Substitutions in a minibinder against ribosomal protein bS18 alanine N-acetyltransferase

The target's only tryptophan sat on a loop in the binding site, which also offered a valine, leucines, tyrosines and several glutamates. That target was the [ribosomal protein bS18]-alanine N-acetyltransferase of Gammaproteobacteria, and the binder was a helical miniprotein of 63 residues. All structures and outcomes here were computed, with no affinity measured.

Target sequence: MMPISLMSIEHLDKIHKIDQETNPSPWSFENLKSSLEVGHHGLVSLKNDKVIGFAMFSALPPECHILNIAVDKEYQGMGEGSLLLKYVLKQSKAMRIKKISLEVRINNLKAINFYKSFGFTEDAIRDKYYPGNPREDALLMSTAI

Starting binder: MSPEVKELIRILIKALRVRNRNGREFNRDMRRFMKRIIRRLREMLGDEEFEEAMRYAEREARR

A model of the two together, with the target as the first chain:
């Protein structure tokens, strides 16, 4: 059983490592810490008390923006990303959120299909949103809940 | 003052404190979050009340 818990400062070292290994544009540890301090929400997936995945989202009713969902590479393909997203949806509904949105890299077909399977639809393209050489467009996606 | 307005002001103070302490770590997502808070306060308050709330929040964030 892999419980989902609220993210806290004690989880950030492991979250940072997962982010560095999975995110083409990783957040600094200080960005992660500041994200919690400004009032963004976080969830962690635990296996034997080890953080194996996380979700960060910015919820302010009636809107929620998913900032990131990531799973440790060793634990990918086991449904943890889906479980994290289900909990984001559950918590968002409890907060009276009506719309959840996010951005994904335009070429990240795996993530795009993942979100579509939860009912997200494509809204718009944000030109040159992600850093890189060349910079990469973002696909804005959302779902009503 | 409604509980919703009080909560928004409390959240705004926290965001302003982070920005004031370390602006380099106040990224695009945090700026977007703060703008959403301010927009909601503007929608819920009259002009004078909004300006008072902003001054109060900025003052509290510098403490």

The binder's second helix supplied most of the starting interface, while its first helix rested against target Ser34, Glu37, Val38 and Leu60. Each variant was built on the running best, initially the starting design. Substitutions were always in the binder, and the partners they touched belonged to the target.

1. The first variant had asparagine in place of Ile11 and lysine in place of Arg28. Ile11 had grazed target Val38 and Leu60, and Arg28 had packed against and hydrogen-bonded to target Tyr129. Predicted affinity stayed about the same, so the starting design remained the running best. Lys28 kept the packing without the hydrogen bond, suggesting that this bond was dispensable.

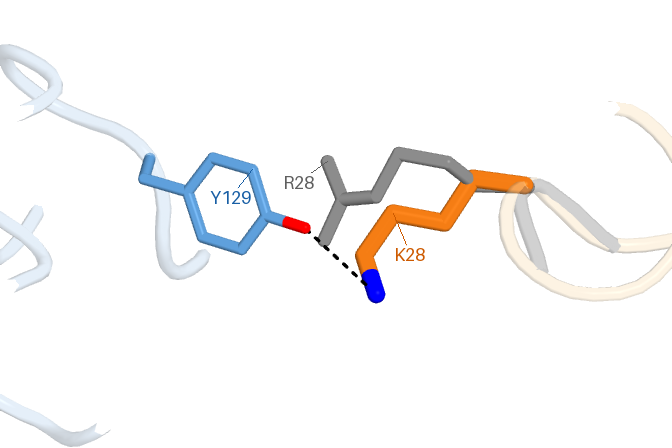
Lysine in place of Arg28 beside target Tyr129, with the old side chain gray, the new one orange and the target blue. Only one of the repeated predictions is pictured each time, with dashes for its possible hydrogen bonds; the text follows the consensus of the predictions, so the two can differ.

2. Valine went in place of Leu8, and tyrosine in place of both Arg32 and Arg40. Leu8 had touched target Leu60, Arg32 had bonded to target Glu103 and Tyr129, and Arg40 to the backbone of target Pro61. Under these substitutions, modelled binding was worse. All three newcomers only brushed the target, so the cost may have been shared between lost packing and lost polar contacts.

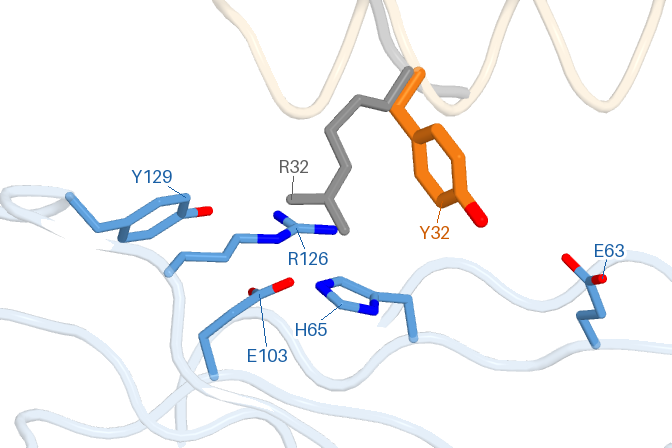
Tyrosine in place of Arg32, with target Glu63, Glu103 and Tyr129.

3. This variant put phenylalanine in place of Ala15, alanine in place of Arg28 and glutamine in place of Arg32. Ala15 had rested on target Val38, both arginines had bonded to target Tyr129, and Arg32 had paired with target Glu103. The binder was predicted to hold the target far less firmly. Phe15 reached target His40 as well as Val38, but the other two positions all but released Tyr129, a plausible source of the damage.

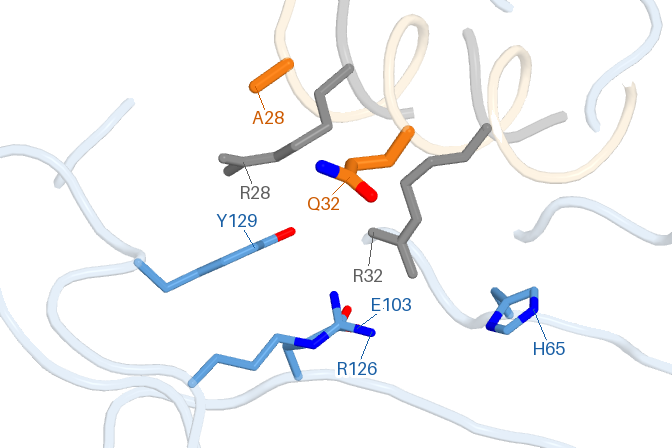
Glutamine in place of Arg32 and alanine in place of Arg28, near target Glu103, Arg126 and Tyr129.

4. Next came alanine in place of Leu8 and tyrosine in place of Arg40, whose partners had been target Leu60 and the Pro61 backbone, respectively. Predicted affinity went down. Ala8 made no lasting contact, and Tyr40 only skimmed Leu60. The result echoed variant 2 with Arg32 intact, suggesting that the hold on this target loop mattered in itself.

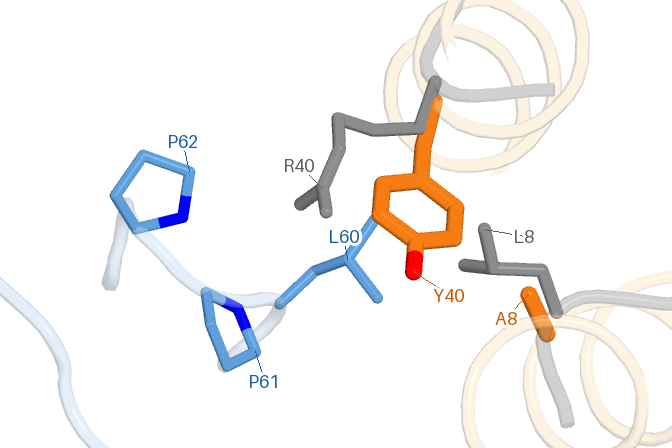
Tyrosine in place of Arg40 and alanine in place of Leu8, by target Leu60, Pro61 and Pro62.

5. Methionine went in place of Glu25, lysine in place of Arg28 and leucine in place of Arg32. Glu25 had hydrogen-bonded to target Ser28 and Asn31, while the arginines had engaged target Tyr129 and, for Arg32, Glu103. Computed binding was worse. Lys28 still bonded to Tyr129, but Leu32 found no steady partner, and Met25 bonded to Asn31 only through its backbone. Greasy side chains probably suited these polar surroundings poorly.

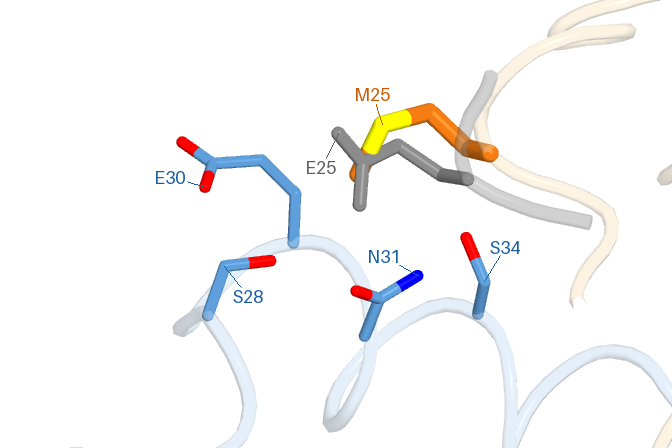
Methionine in place of Glu25, with target Ser28, Glu30 and Asn31.

6. Leucine in place of Lys14 came with phenylalanine in place of Arg28. Lys14 had lightly touched target Glu37 and Gly39, and Arg28 had lain against target Tyr129. In the model, the binder held the target much less firmly. Leu14 packed against target Val38 and Phe28 against target Tyr129 and Pro131, yet binder Ala15 and Glu25 lost contacts. The added packing may have come at the price of a poorer overall fit.

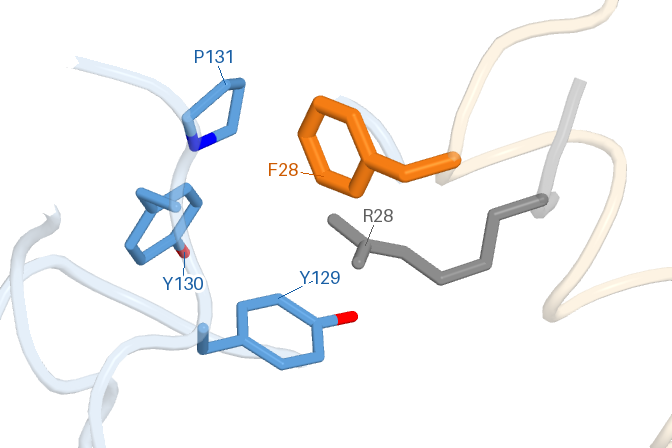
Phenylalanine in place of Arg28, beside target Tyr129, Tyr130 and Pro131.

7. Serine went in place of both Glu25, which had bonded to target Ser28 and Asn31, and Arg32, the partner of target Glu103 and Tyr129. Predicted affinity was essentially unchanged, and the starting design stayed. Ser25 gained a hydrogen bond to target Ser34, while Ser32 had no steady contact. Either the salt bridge to Glu103 was expendable or gains elsewhere offset it, so earlier losses could not simply be blamed on removing Arg32.

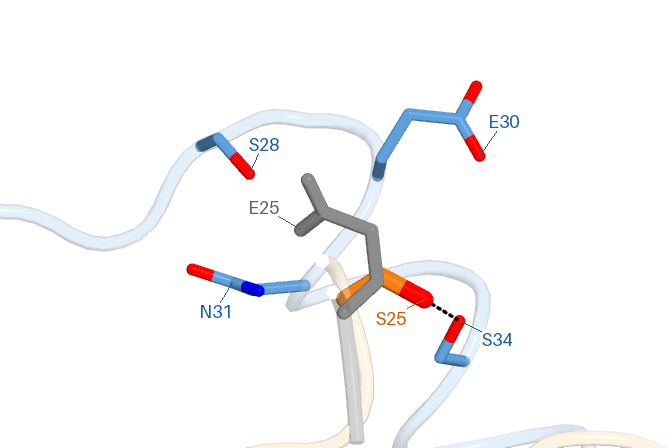
Serine in place of Glu25, with target Glu30, Asn31 and Ser34.

8. This variant had lysine in place of Arg28, alanine in place of Asp29 and tryptophan in place of Phe33. On the target, Arg28 had touched Tyr129, Asp29 had touched Trp27 and Leu67, and Phe33 had sat among Val38, Gly39, His40 and Leu60. Modelled binding was better, and this became the running best. Trp33 kept those partners, added target Ser58 and Ala59, and hydrogen-bonded to the Val38 backbone. The larger ring, with its NH donor, probably filled the pocket better, while Ala29 removed a charge from hydrophobic surroundings. Neither effect was isolated.

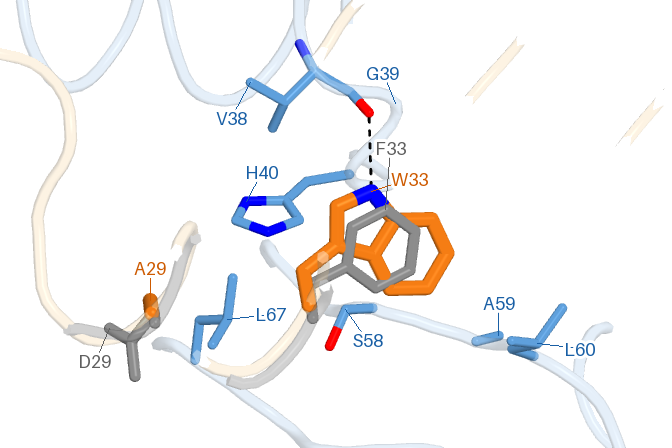
Tryptophan in place of Phe33 and alanine in place of Asp29, among target Val38, His40, Ser58, Leu60 and Leu67.

9. Glutamate went in place of Arg24, which had grazed target Asn31, and histidine in place of Trp33, which had filled the pocket between target Val38 and Leu60. The binder was predicted to hold less firmly. His33 kept the backbone hydrogen bond and added one to target Ser58, but no longer packed against target Gly39 or Ala59. Hydrogen bonds apparently could not replace the larger ring, though Glu24 may also have contributed.

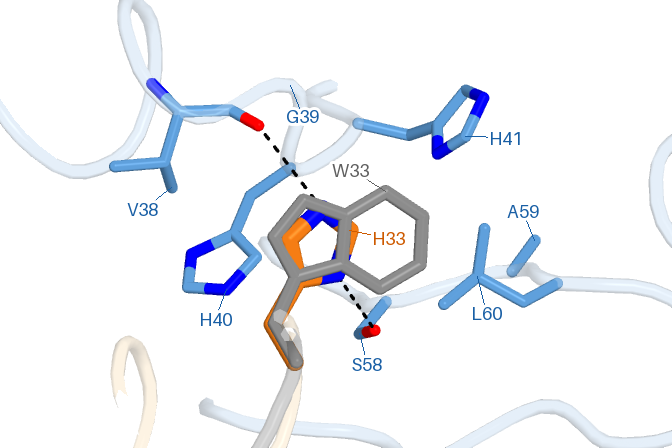
Histidine in place of Trp33, among target Val38, His40, Ser58 and Leu60.

10. Leucine in place of Glu25 and of Arg36 accompanied histidine in place of Trp33. Glu25 had touched target Glu30 and Asn31, Trp33 had occupied the pocket, and Arg36 had bonded to target Ser58 and Glu63. Predicted affinity fell. His33 again covered less of the pocket, and Leu36 retained only packing against target Leu60. Leucine could mimic arginine's hydrocarbon stem but not its charged tip, which likely added to the loss.

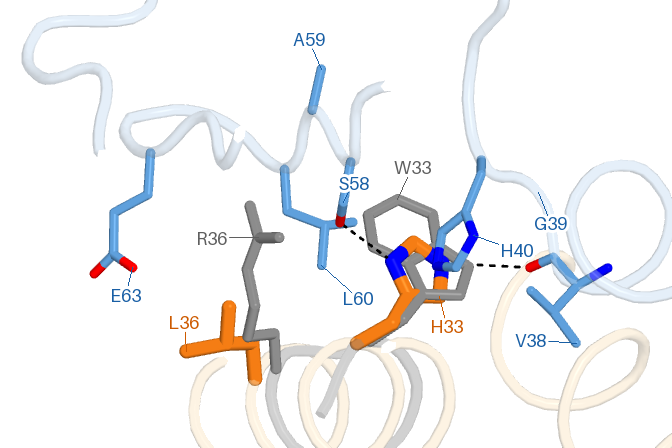
Histidine in place of Trp33 and leucine in place of Arg36, with target Val38, Ser58, Leu60 and Glu63.

11. Lysine went in place of Val18, Arg32 and Arg39. Val18 had rested on target Glu37 and Val38, Arg32 had engaged target His65 and Glu103, and Arg39 had paired with target Glu63. Under these substitutions, computed binding was weaker. Lys18 formed a salt bridge with Glu37 and Lys32 kept the one with Glu103, but the His65 contacts disappeared and Lys39 lost its partner. Charge alone seemed insufficient, perhaps because lysine lacks arginine's broad hydrogen-bonding head.

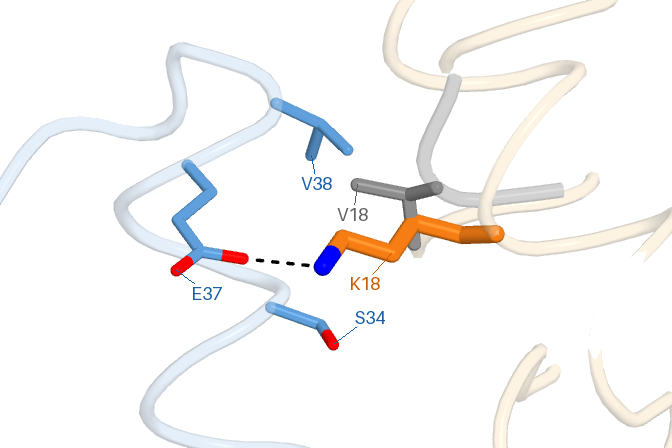
Lysine in place of Val18, beside target Ser34, Glu37 and Val38.

12. This variant put arginine in place of Glu25, methionine in place of Phe26 and alanine in place of Asn27. Glu25 had contacted target Glu30 and Asn31, Phe26 had skimmed target Val38, and Asn27 had leaned on target Trp27. The modelled binder held the target less firmly. Ala27 still met Trp27, but Met26 hardly reached the target and Arg25 kept only a backbone bond to Asn31. Thinner contact at position 25 was one possible cause.

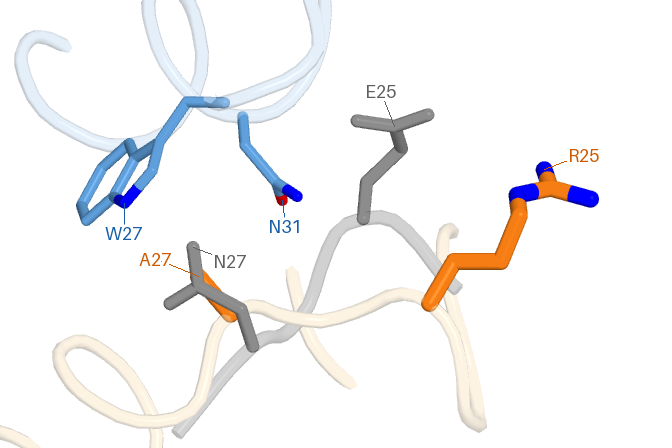
Arginine in place of Glu25 and alanine in place of Asn27, near target Trp27 and Asn31, with the old binder laid onto the new pose.

13. Glutamate went in place of Lys14, proline in place of Asn27 and tyrosine in place of Lys28. Lys14 had brushed target Glu37 and Val38, while Asn27 and Lys28 had packed against target Trp27 and Tyr129, respectively. Predicted affinity dropped sharply. All three newcomers made contacts, including a hydrogen bond from Tyr28 to target Arg126, so contacts explained little. Proline may have strained the helix, and Glu14 may have been repelled by Glu37.

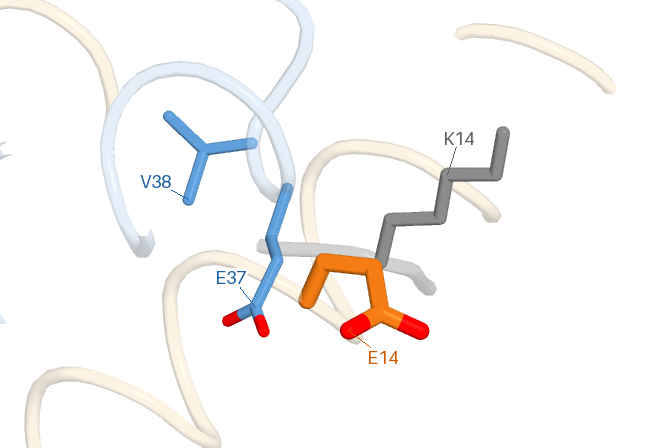
Glutamate in place of Lys14, next to target Glu37 and Val38.

14. Tryptophan went in place of Ile11, alanine in place of Met30 and leucine in place of Arg36. Ile11 had grazed target Val38, Met30 had spanned target Asn31, Ser34, Ser35, Val38 and His40, and Arg36 had bonded to target Ser58 and Glu63. Binding was predicted to be worse. Trp11 gained packing against target Val38 and Gly39, but Ala30 touched only Val38 and Leu36 only target Leu60. The added bulk apparently could not repay those losses.

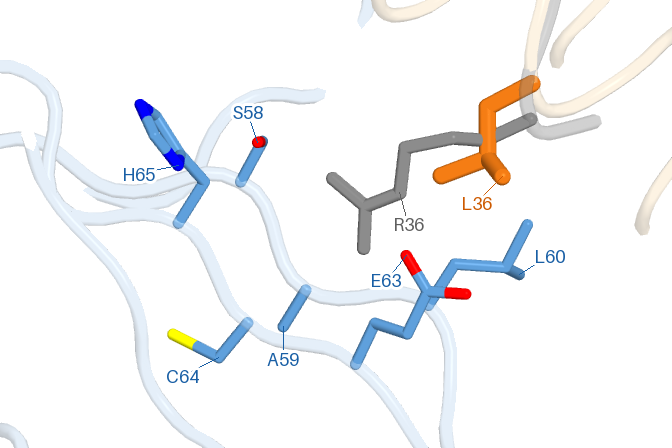
Leucine in place of Arg36, with target Ser58, Leu60 and Glu63.

15. Isoleucine in place of Asn27 came with lysine in place of Ala29, and both old residues had rested on target Trp27. The binder was predicted to hold far less firmly. Ile27 lost steady contact, while Lys29 packed against target Trp27 and Leu67 and paired with target Glu103. Fitting a long, charged side chain there may have cost more than the salt bridge returned, although Ile27 could share the blame.

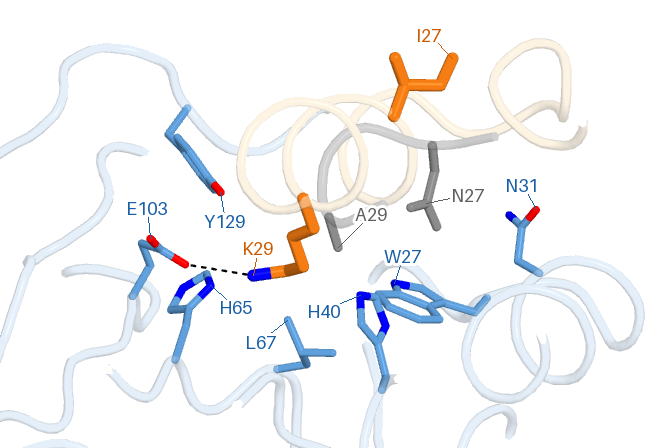
Lysine in place of Ala29 and isoleucine in place of Asn27, with target Trp27, Leu67 and Glu103.

16. The same two neighbors of target Trp27 changed again, with leucine in place of Asn27 and arginine in place of Ala29. Predicted affinity went down. Leu27 met target Asn31, and Arg29 lay against target Trp27, His40 and Leu67 without a salt bridge. This again suggested that position 29 preferred a small, neutral residue, though position 27 had changed too.

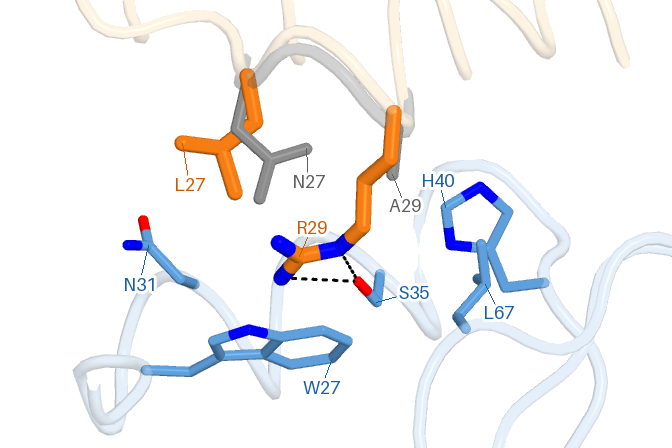
Arginine in place of Ala29 and leucine in place of Asn27, with target Trp27, Asn31, His40 and Leu67.

17. Lysine went in place of Arg21, which had paired with target Glu37, and alanine in place of Met30, which had stretched from target Asn31 to His40. Under this pair, modelled binding was worse. Lys21 preserved the salt bridge, whereas Ala30 reached only target Val38. Lost methionine packing was therefore the likelier cause, consistent with variant 14.

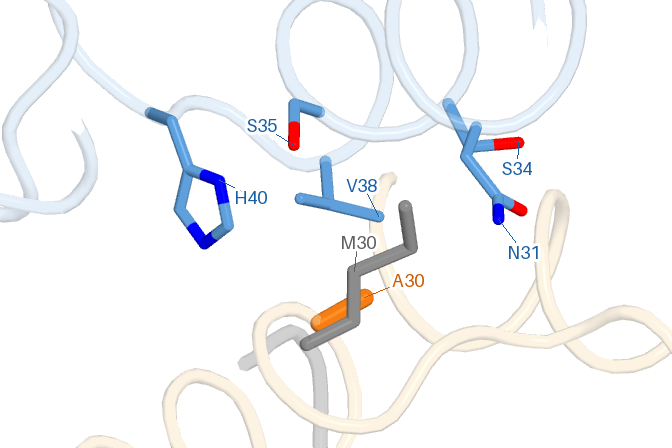
Alanine in place of Met30, facing target Asn31, Ser34, Ser35, Val38 and His40.

18. Methionine went in place of Glu25, histidine in place of Trp33 and leucine in place of Ile37. Glu25 had engaged target Glu30 and Asn31, Trp33 had filled its pocket, and Ile37 had skimmed target Leu60. The computed hold on the target was less firm. Leu37 packed against Leu60, but Met25 only brushed Asn31, and His33 again missed target Gly39 and Ala59. The smaller ring was the common suspect with variants 9 and 10.

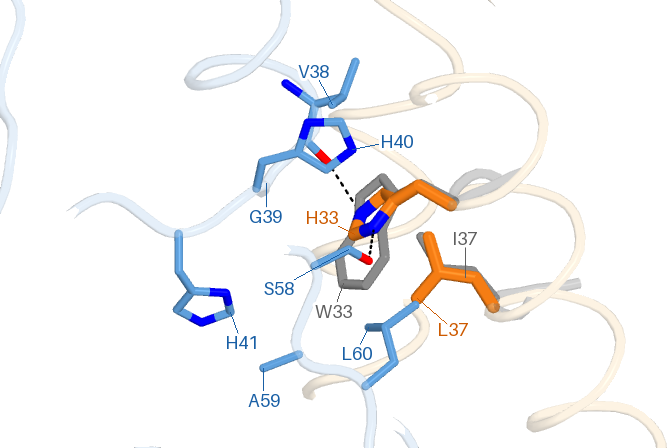
Histidine in place of Trp33 and leucine in place of Ile37, among target Val38, His40, Ser58 and Leu60.

19. Asparagine went in place of Ile11, which had grazed target Val38, and glycine in place of Asn22, a loop residue with no steady partner. Predicted affinity went up, making this the running best. Asn11 packed against Val38, binder Lys14 bonded to the backbone of target Glu37, and the backbone of binder Arg21 bonded to target Asn31. Gly22 hardly touched the target but may have let the loop settle differently. Asn11 had brought no evident gain in variant 1, which pointed toward glycine, although the background differed.

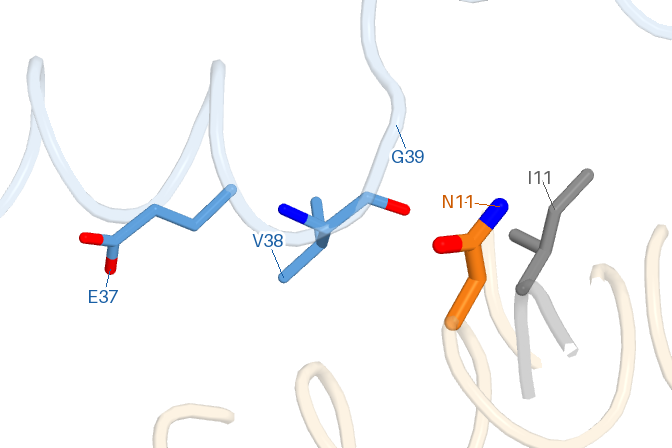
Asparagine in place of Ile11, beside target Glu37, Val38 and Gly39.

Variant 19 was the overall best, carrying Asn11, Gly22, Lys28, Ala29 and Trp33. It was predicted to bind far better than the start, with a confidently modelled interface.

Final binder: MSPEVKELIRNLIKALRVRNRGGREFNKAMRRWMKRIIRRLREMLGDEEFEEAMRYAEREARR

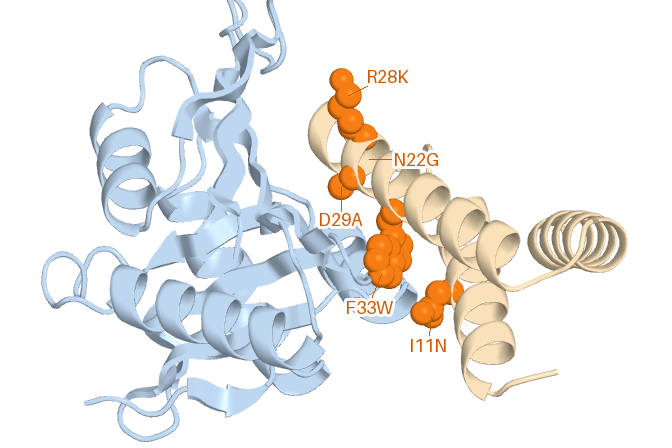
The final complex, with the target pale blue, the binder pale orange and side chains that differ from the start as orange spheres.

The beginning of the second helix had new partners in this model. Binder Arg24 reached target Lys128 and Tyr129, binder Glu25 met target Tyr130, and binder Phe26 lay against target Trp27, Asn31 and Ser34. Binder Met30 now packed only against target Val38, so contacts in this stretch appeared to depend on the pose.

Overall, the predictions favored a binder built around tryptophan at position 33, filling the pocket between target Val38 and Leu60 and donating a backbone hydrogen bond. Around it they favored methionine at 30, a small neutral residue at 29, and leucine at 8 against target Leu60. Arginines at 36, 39 and 40 suited the target stretch from Leu60 to Glu63, and lysine or arginine at 28 suited target Tyr129. Binder positions 25 and 32 tolerated serine together, and glycine at 22 was favored alongside asparagine at 11.

The predictions disfavored variants with histidine at 33, alanine at 30, leucine at 36, a shortened side chain at 8 or a long cation at 29. Every variant with alanine or an aromatic ring at 28 was predicted to bind far worse. Because substitutions always came in groups, these preferences remained inferences, and they were best supported where the same pattern recurred.